# Substitutions in a nanobody against the phosphocarrier protein HPr

Target, the phosphocarrier protein HPr from Gammaproteobacteria: MTSQLKTNLSNTSLLKTPLLKTSVSCEVVNIKGLHARAAARIVTTANQFDSTVTVTHKENIAPANSLIKLLTLNAPKGSVLVFDSEGDDCMQVSEALKILVTSGFDE

Starting nanobody, numbered sequentially along the chain: QVQLQESGGGLVQAGGSLRLSCAASGRSISNYAVGWYRQAPGKEREFVATILVIGIALYADSVKGRFTISRDNAKNTVYLQMNSLKPEDTAVYYCAARPGTSGLNPVSANSYDYWGQGTQVTVSS

In silico complex, binder last:
Amino acid sequence: MTSQLKTNLSNTSLLKTPLLKTSVSCEVVNIKGLHARAAARIVTTANQFDSTVTVTHKENIAPANSLIKLLTLNAPKGSVLVFDSEGDDCMQVSEALKILVTSGFDE
Amino acid sequence: QVQLQESGGGLVQAGGSLRLSCAASGRSISNYAVGWYRQAPGKEREFVATILVIGIALYADSVKGRFTISRDNAKNTVYLQMNSLKPEDTAVYYCAARPGTSGLNPVSANSYDYWGQGTQVTVSS
């Protein structure tokens, strides 16, 4: 797995520190897909970081810290999830979530 | 509170291996992220590896592929297996712990509340 992610810096004000953003996509590989326990593992993982994370499946978007909204993504095995992270540790949370998804949500 | 004690350091030739242990007491570390940091003389403390709650591991680029972090919650202990050691790995190695709910950058030393006293690793050429 590559750890090299492109960082986008947005320059919105002379008085603000630039915010880091990253976007990674991962394929769901476990038999049950993004079910309740898998979604709970996303929440637990994301809550260990400072960055804000959203998860996209097709047209549906959910915050990574909301179990119920994650379940509405309807992402079976084979689905592609996109994680968009913003904050100082966005590269680290993205790596952690990619590891989680590609391991089959540690199932 | 959590008390941490590192062990397993020592002198080893380049190319060799060591396994460090971080034994925790006071509380179970099952809901803690536990990391390893190292400090060589005259340098700032640098991130080596962390193992998050539920077992996800993150590594500094300089140690990826050579070091493996693992946890054994039943023994309340985290390990750092260090293979293919280089003289540049010479440092005091510290373990550190923080609650999994901290919501801070887990590769930043400032995010860790509890620290061990360190164990010396010396890699000779």

All structures and outcomes here are computed predictions about the binding interface, not measurements.

## R98→Y

Problem: In the binder's CDR3, R98 hydrogen-bonds to the backbone of target Q48. Does R98→Y hurt or help binding?

Solution: It hurts predicted binding badly, and the starting sequence remains the working design. The variant cannot be placed reliably on HPr. Tyrosine probably cannot reproduce the way arginine's long, flexible side chain reaches a backbone carbonyl.

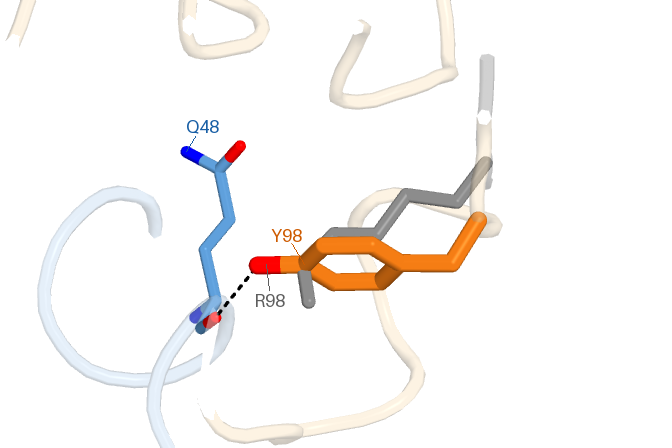
R98→Y beside target Q48, with the old side chain in gray, the new one in orange and the target residue in blue. In every panel, a dashed line is a polar contact in that particular model; a bond that most other predictions lack is treated as absent in the text.

## P106→E

Problem: The binder's P106, in CDR3, rests against target F49. Does P106→E compromise recognition of HPr?

Solution: Yes, predicted recognition is severely compromised, so proline stays. No dependable binding arrangement emerges. Proline offers the aromatic ring a nonpolar surface and stiffens the loop, and a flexible, charged glutamate may fail at both jobs.

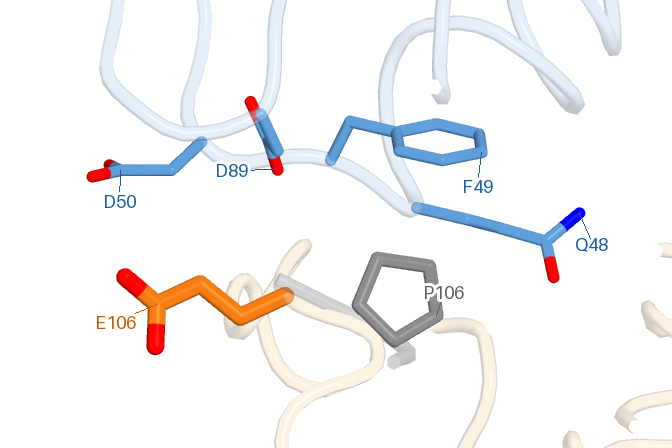
P106→E, overlaid on the earlier design's pose, with target Q48, F49, D50 and D89.

## I54→L

Problem: In CDR2, binder I54 lies against target R41. Does binding drop with I54→L?

Solution: No, it is predicted to climb, and this variant becomes the working design. L54 keeps the R41 contact and also meets target T44. Moving the branch point farther from the backbone seems to fit the same hydrophobic bulk better to this helix.

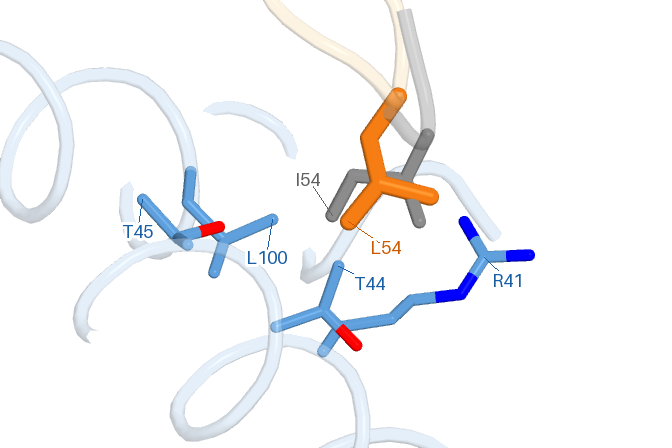
I54→L among target R41, T44, T45 and L100.

## L58→Y

Problem: Binder L58, in CDR2, contacts target F49, E95 and A96. Is L58→Y a help or a hindrance to binding?

Solution: It is a large hindrance in the prediction, and leucine is retained. The modelled complex becomes uncertain. Leucine sits where a target loop meets a helix, a space that may be too tight for a rigid ring tipped with a hydroxyl.

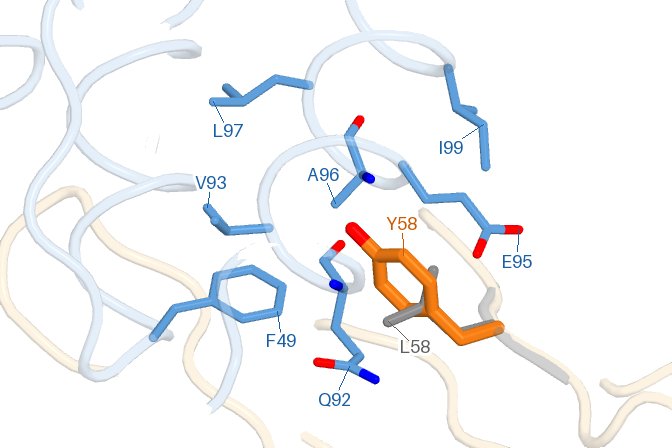
L58→Y, superimposed on the earlier design's pose, with target residues including F49, E95 and A96.

## G100→E

Problem: G100 in the binder's CDR3 only grazes target N47 and Q48. Does G100→E impair recognition?

Solution: Yes, computed recognition suffers greatly, and the working design keeps glycine. E100 does press against Q48, but an added contact need not be favorable. The side chain may crowd this spot, or the loop may need glycine's backbone freedom.

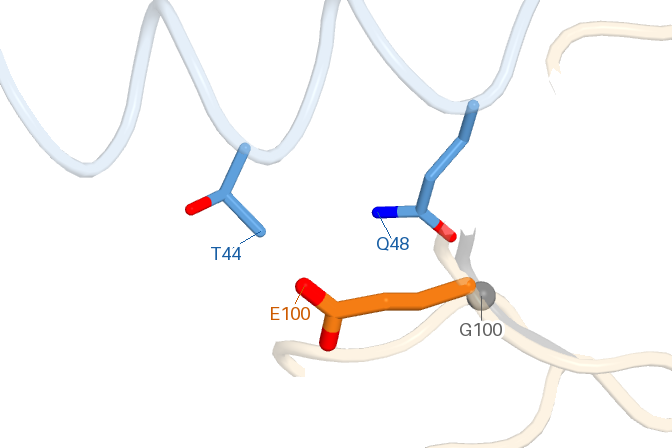
G100→E near target T44 and Q48.

## N110→T

Problem: Binder N110, in CDR3, has no consistent contact with the target. Does binding fall with N110→T?

Solution: No, predicted binding holds about steady, and the substitution is not carried forward. T110 also finds no lasting partner on HPr, which probably explains why exchanging these small polar residues matters so little.

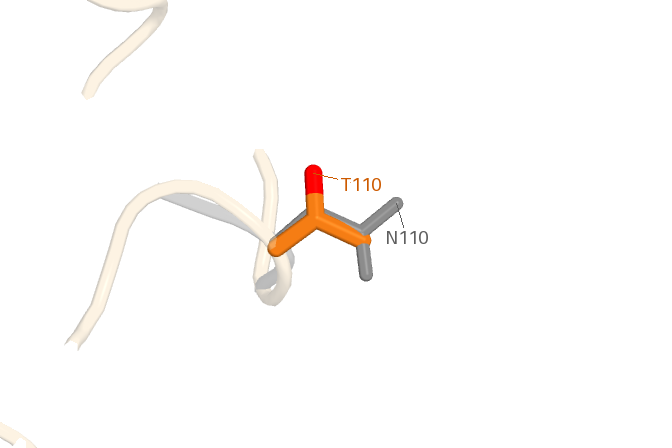
N110→T, with no target residue near enough to be shown.

## N105→D

Problem: The binder's N105, in CDR3, sits against target D89. Does N105→D hurt or help binding?

Solution: It hurts, by a large predicted margin, so asparagine stays. D105 still contacts D89, but now negative charges lie close together. Since asparagine and aspartate have nearly the same shape, repulsion is the likely cause.

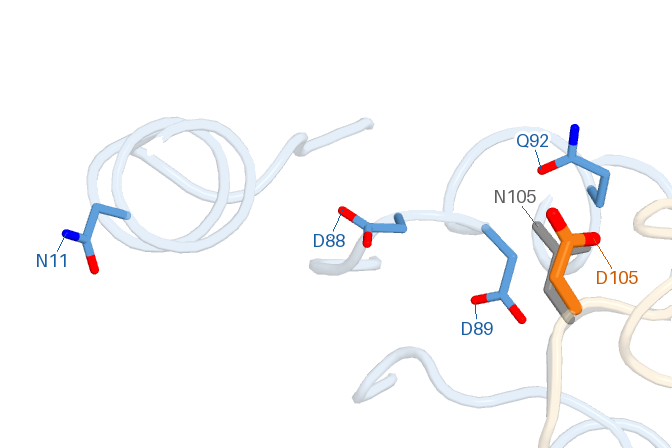
N105→D with target N11, D88, D89 and Q92.

## G103→K

Problem: In CDR3, binder G103 makes only glancing contact with target N47, Q48, F49 and D50. Does G103→K compromise recognition?

Solution: No, predicted recognition improves, and K103 joins L54 in the working design. Lysine lies along N47 and hydrogen-bonds to the backbone of F49. Its length appears to bring a donor to the end of the target helix, where backbone carbonyls are often available.

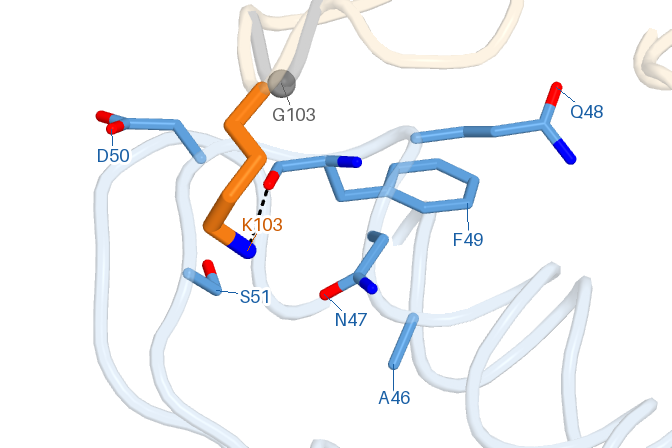
G103→K beside the target stretch from A46 to S51.

## K103→R

Problem: Binder K103 now contacts target N47 and bonds to the F49 backbone. Does binding drop with K103→R?

Solution: No, modelled binding stays about level, and lysine is kept. R103 remains against N47 and hydrogen-bonds to it in place of the F49 backbone. Either long, positively charged donor seems to suit this polar patch.

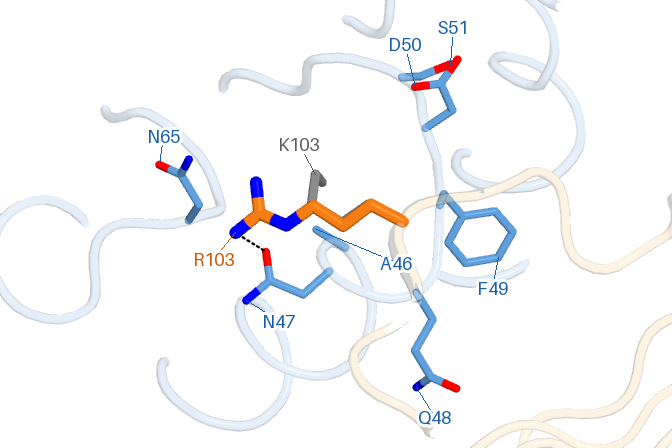
K103→R with target A46 through S51 and N65.

## G100→A

Problem: Binder G100 lightly brushes target N47 and Q48. Does the small substitution G100→A help binding or hurt it?

Solution: It is predicted to hurt, so glycine remains. A100 contacts Q48, as glutamate did, though the penalty is smaller. That even a methyl group costs something suggests tight space or a backbone shape that favors glycine, beyond any effect of charge.

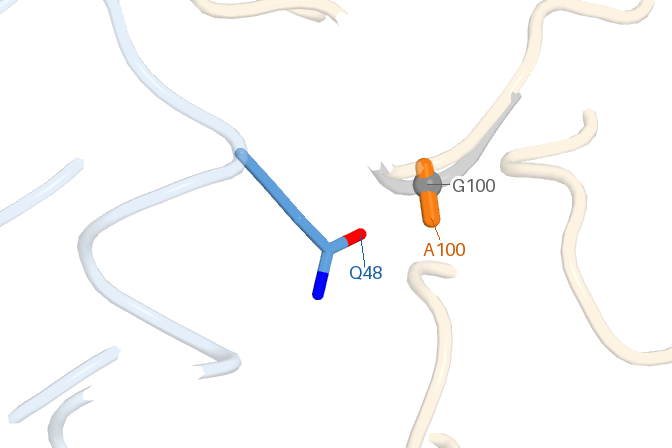
G100→A next to target Q48.

## A33→V + S102→L

Problem: Binder A33, in CDR1, scarcely reaches target Q48, while S102, in CDR3, skims target N47, Q48 and F49. Does A33→V + S102→L weaken recognition?

Solution: No, computed recognition improves, and both substitutions enter the working design. V33 packs against Q48, whereas L102 stays at the margin. Elsewhere, binder L52 gains contact with Q48, and binder K103 gains contact with F49 and a hydrogen bond to the target's A46 backbone. Binder I56 loses contact with target T45. Closer packing around Q48 could explain the gain, but neither substitution is tested alone, so the credit belongs to the pair.

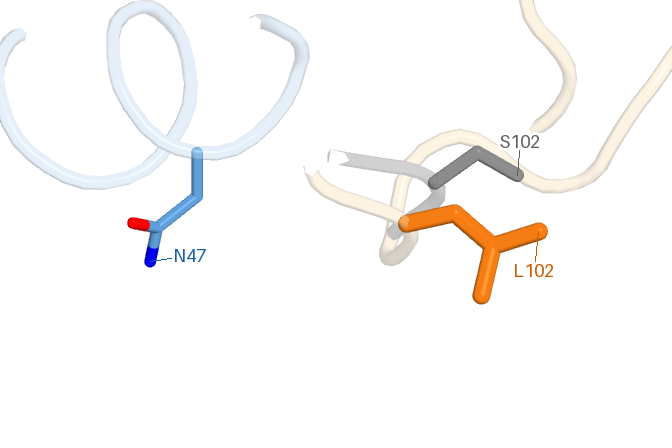
The S102→L substitution beside target N47.

## T101→N

Problem: T101 in the binder's CDR3 has only faint contact with target N47. Does binding decline with T101→N?

Solution: No, it is expected to hold roughly steady, and threonine stays. N101 is just as loosely associated with N47, so its amide apparently finds nothing new to grip.

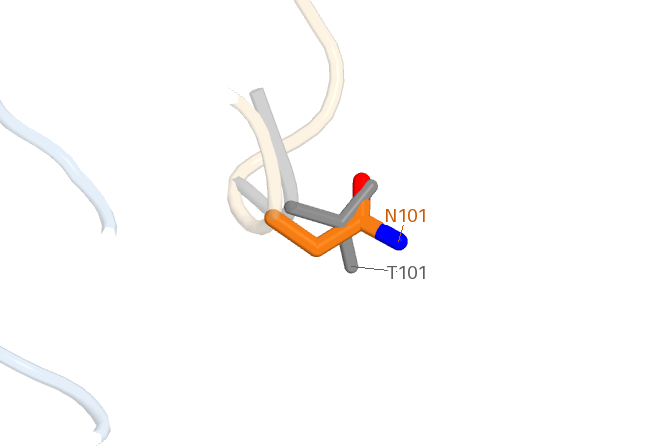
T101→N, with the old binder overlaid on the new pose and no target residue close enough to draw.

## K103→G + V107→F

Problem: Binder K103 hydrogen-bonds to the backbone of target A46, F49 and S51 and lies against N47, F49 and D50. Binder V107, also in CDR3, contacts target Q92. Does K103→G + V107→F hurt or help binding?

Solution: Neither, according to the prediction, and the working design is unchanged. G103 only skirts the target, F107 keeps the Q92 contact, and binder L52 loses touch with target Q48. These contacts do not explain the even result. Phenylalanine may offset the loss of lysine, or lysine may matter less in this background; the paired substitutions leave that open.

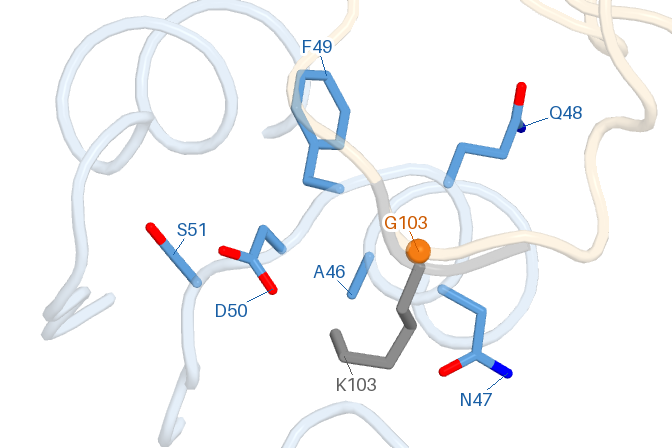
The K103→G substitution alongside target A46 through S51.

## L104→R

Problem: In CDR3, binder L104 sits at the fringe of target Q48, F49, D50 and D89. Does L104→R compromise recognition?

Solution: No, predicted recognition is essentially unaffected, and leucine is kept. R104 is equally peripheral and forms no salt bridge with either aspartate. Merely placing a positive charge near acidic residues seems insufficient.

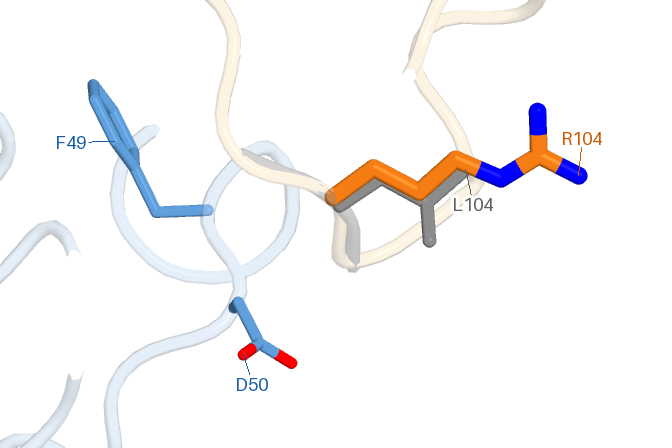
L104→R near target F49 and D50.

## L102→I

Problem: Binder L102 makes marginal contact with target N47, Q48 and F49. Does binding drop with L102→I?

Solution: No, computed binding is about the same, so L102 stays. I102 just brushes N47 and Q48. Branching probably matters little here because, unlike binder position 54, this side chain has no close fit to the target.

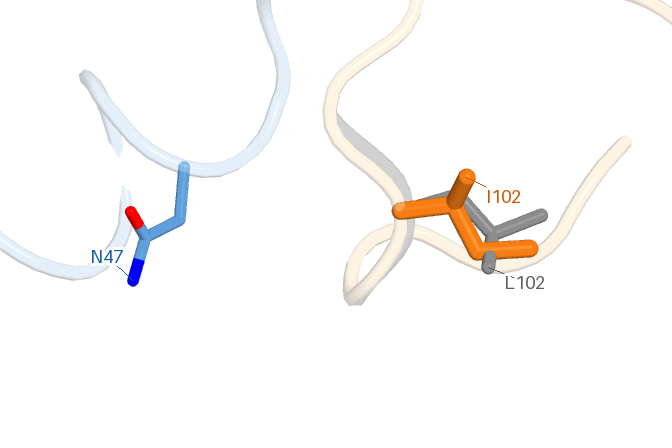
L102→I beside target N47.

## L52→Y

Problem: The binder's L52, in CDR2, nestles against target Q48 and F49. Does L52→Y help or harm binding?

Solution: It does great harm to predicted binding, and leucine is retained. The variant has no trustworthy placement on HPr. As at binder position 58, tyrosine may be too bulky for the space beside F49.

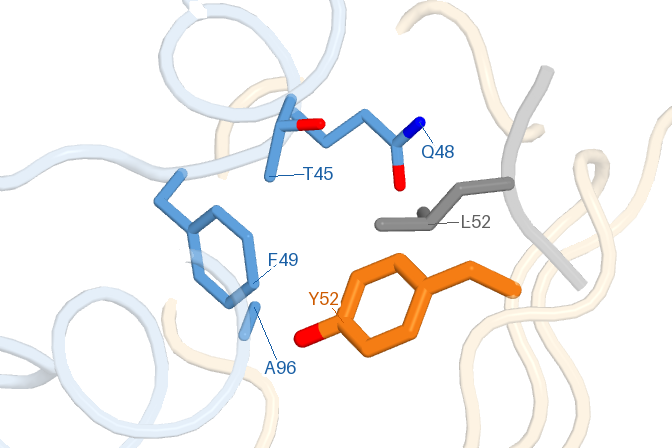
L52→Y among target T45, Q48, F49 and A96.

## K103→L

Problem: Binder K103 bonds to the backbone of target A46, F49 and S51 while touching N47, F49 and D50. Does K103→L impair recognition?

Solution: Yes, modelled recognition is severely impaired, and lysine stays. No reliable complex is found. Leucine cannot donate side-chain hydrogen bonds, but neither can glycine, which is tolerated. The likely additional cost is branched, nonpolar bulk against a polar surface that lysine and arginine can bond to and glycine leaves open.

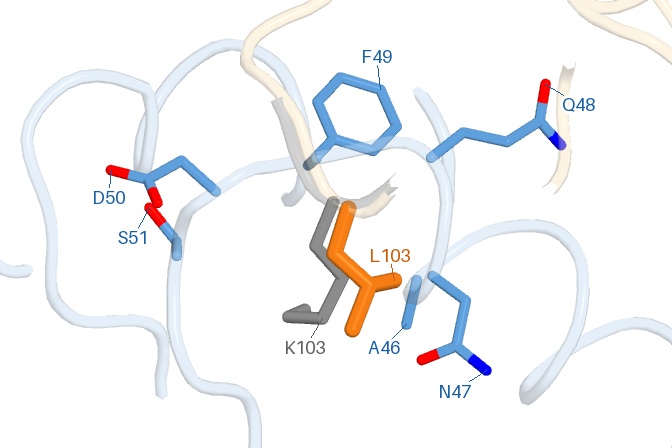
K103→L, overlaid on the earlier design's pose, with target A46 through S51.

## L102→R

Problem: Binder L102 lies just within reach of target N47, Q48 and F49. Does binding fall with L102→R?

Solution: No, predicted binding holds about steady, and the substitution is not adopted. R102 grazes N47 and Q48, while binder K103 loses its packing against F49. Similar results for leucine, isoleucine and arginine suggest that position 102 is permissive.

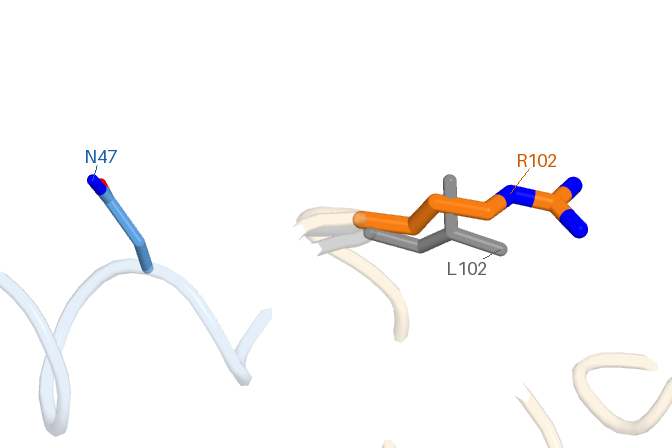
L102→R next to target N47.

## The resulting design

The best design overall carries I54→L + G103→K + A33→V + S102→L. Its predicted binding is far better than that of the starting nanobody, and its interface is modelled with confidence.

Final nanobody: QVQLQESGGGLVQAGGSLRLSCAASGRSISNYVVGWYRQAPGKEREFVATILVLGIALYADSVKGRFTISRDNAKNTVYLQMNSLKPEDTAVYYCAARPGTLKLNPVSANSYDYWGQGTQVTVSS

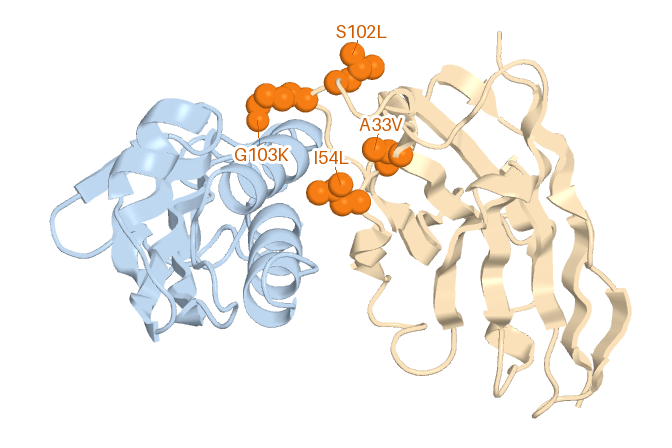
The whole final complex, with HPr in pale blue, the binder in pale orange and the side chains that differ from the start as orange spheres.

## What does HPr want from a binder?

The predictions favor compact nonpolar side chains around target Q48 and F49, supplied by binder V33, L52, V53, L58 and P106. Leucine is preferred to isoleucine at binder position 54, against target R41 and T44. Binder I56 covers target A96, I99 and L100, and framework K64 forms a salt bridge with target E95, though neither is varied here.

They also favor long hydrogen-bond donors near the end of the Q48 helix: arginine at binder position 98, and lysine or arginine at 103. Binder position 100 does best as glycine, and 105 as neutral asparagine opposite target D89. Binder positions 101, 102, 104 and 110 tolerate the alternatives tried.

The predictions argue against tyrosine at binder positions 52, 58 and 98, added bulk at 100, leucine at 103, and acidic residues at 105 or 106.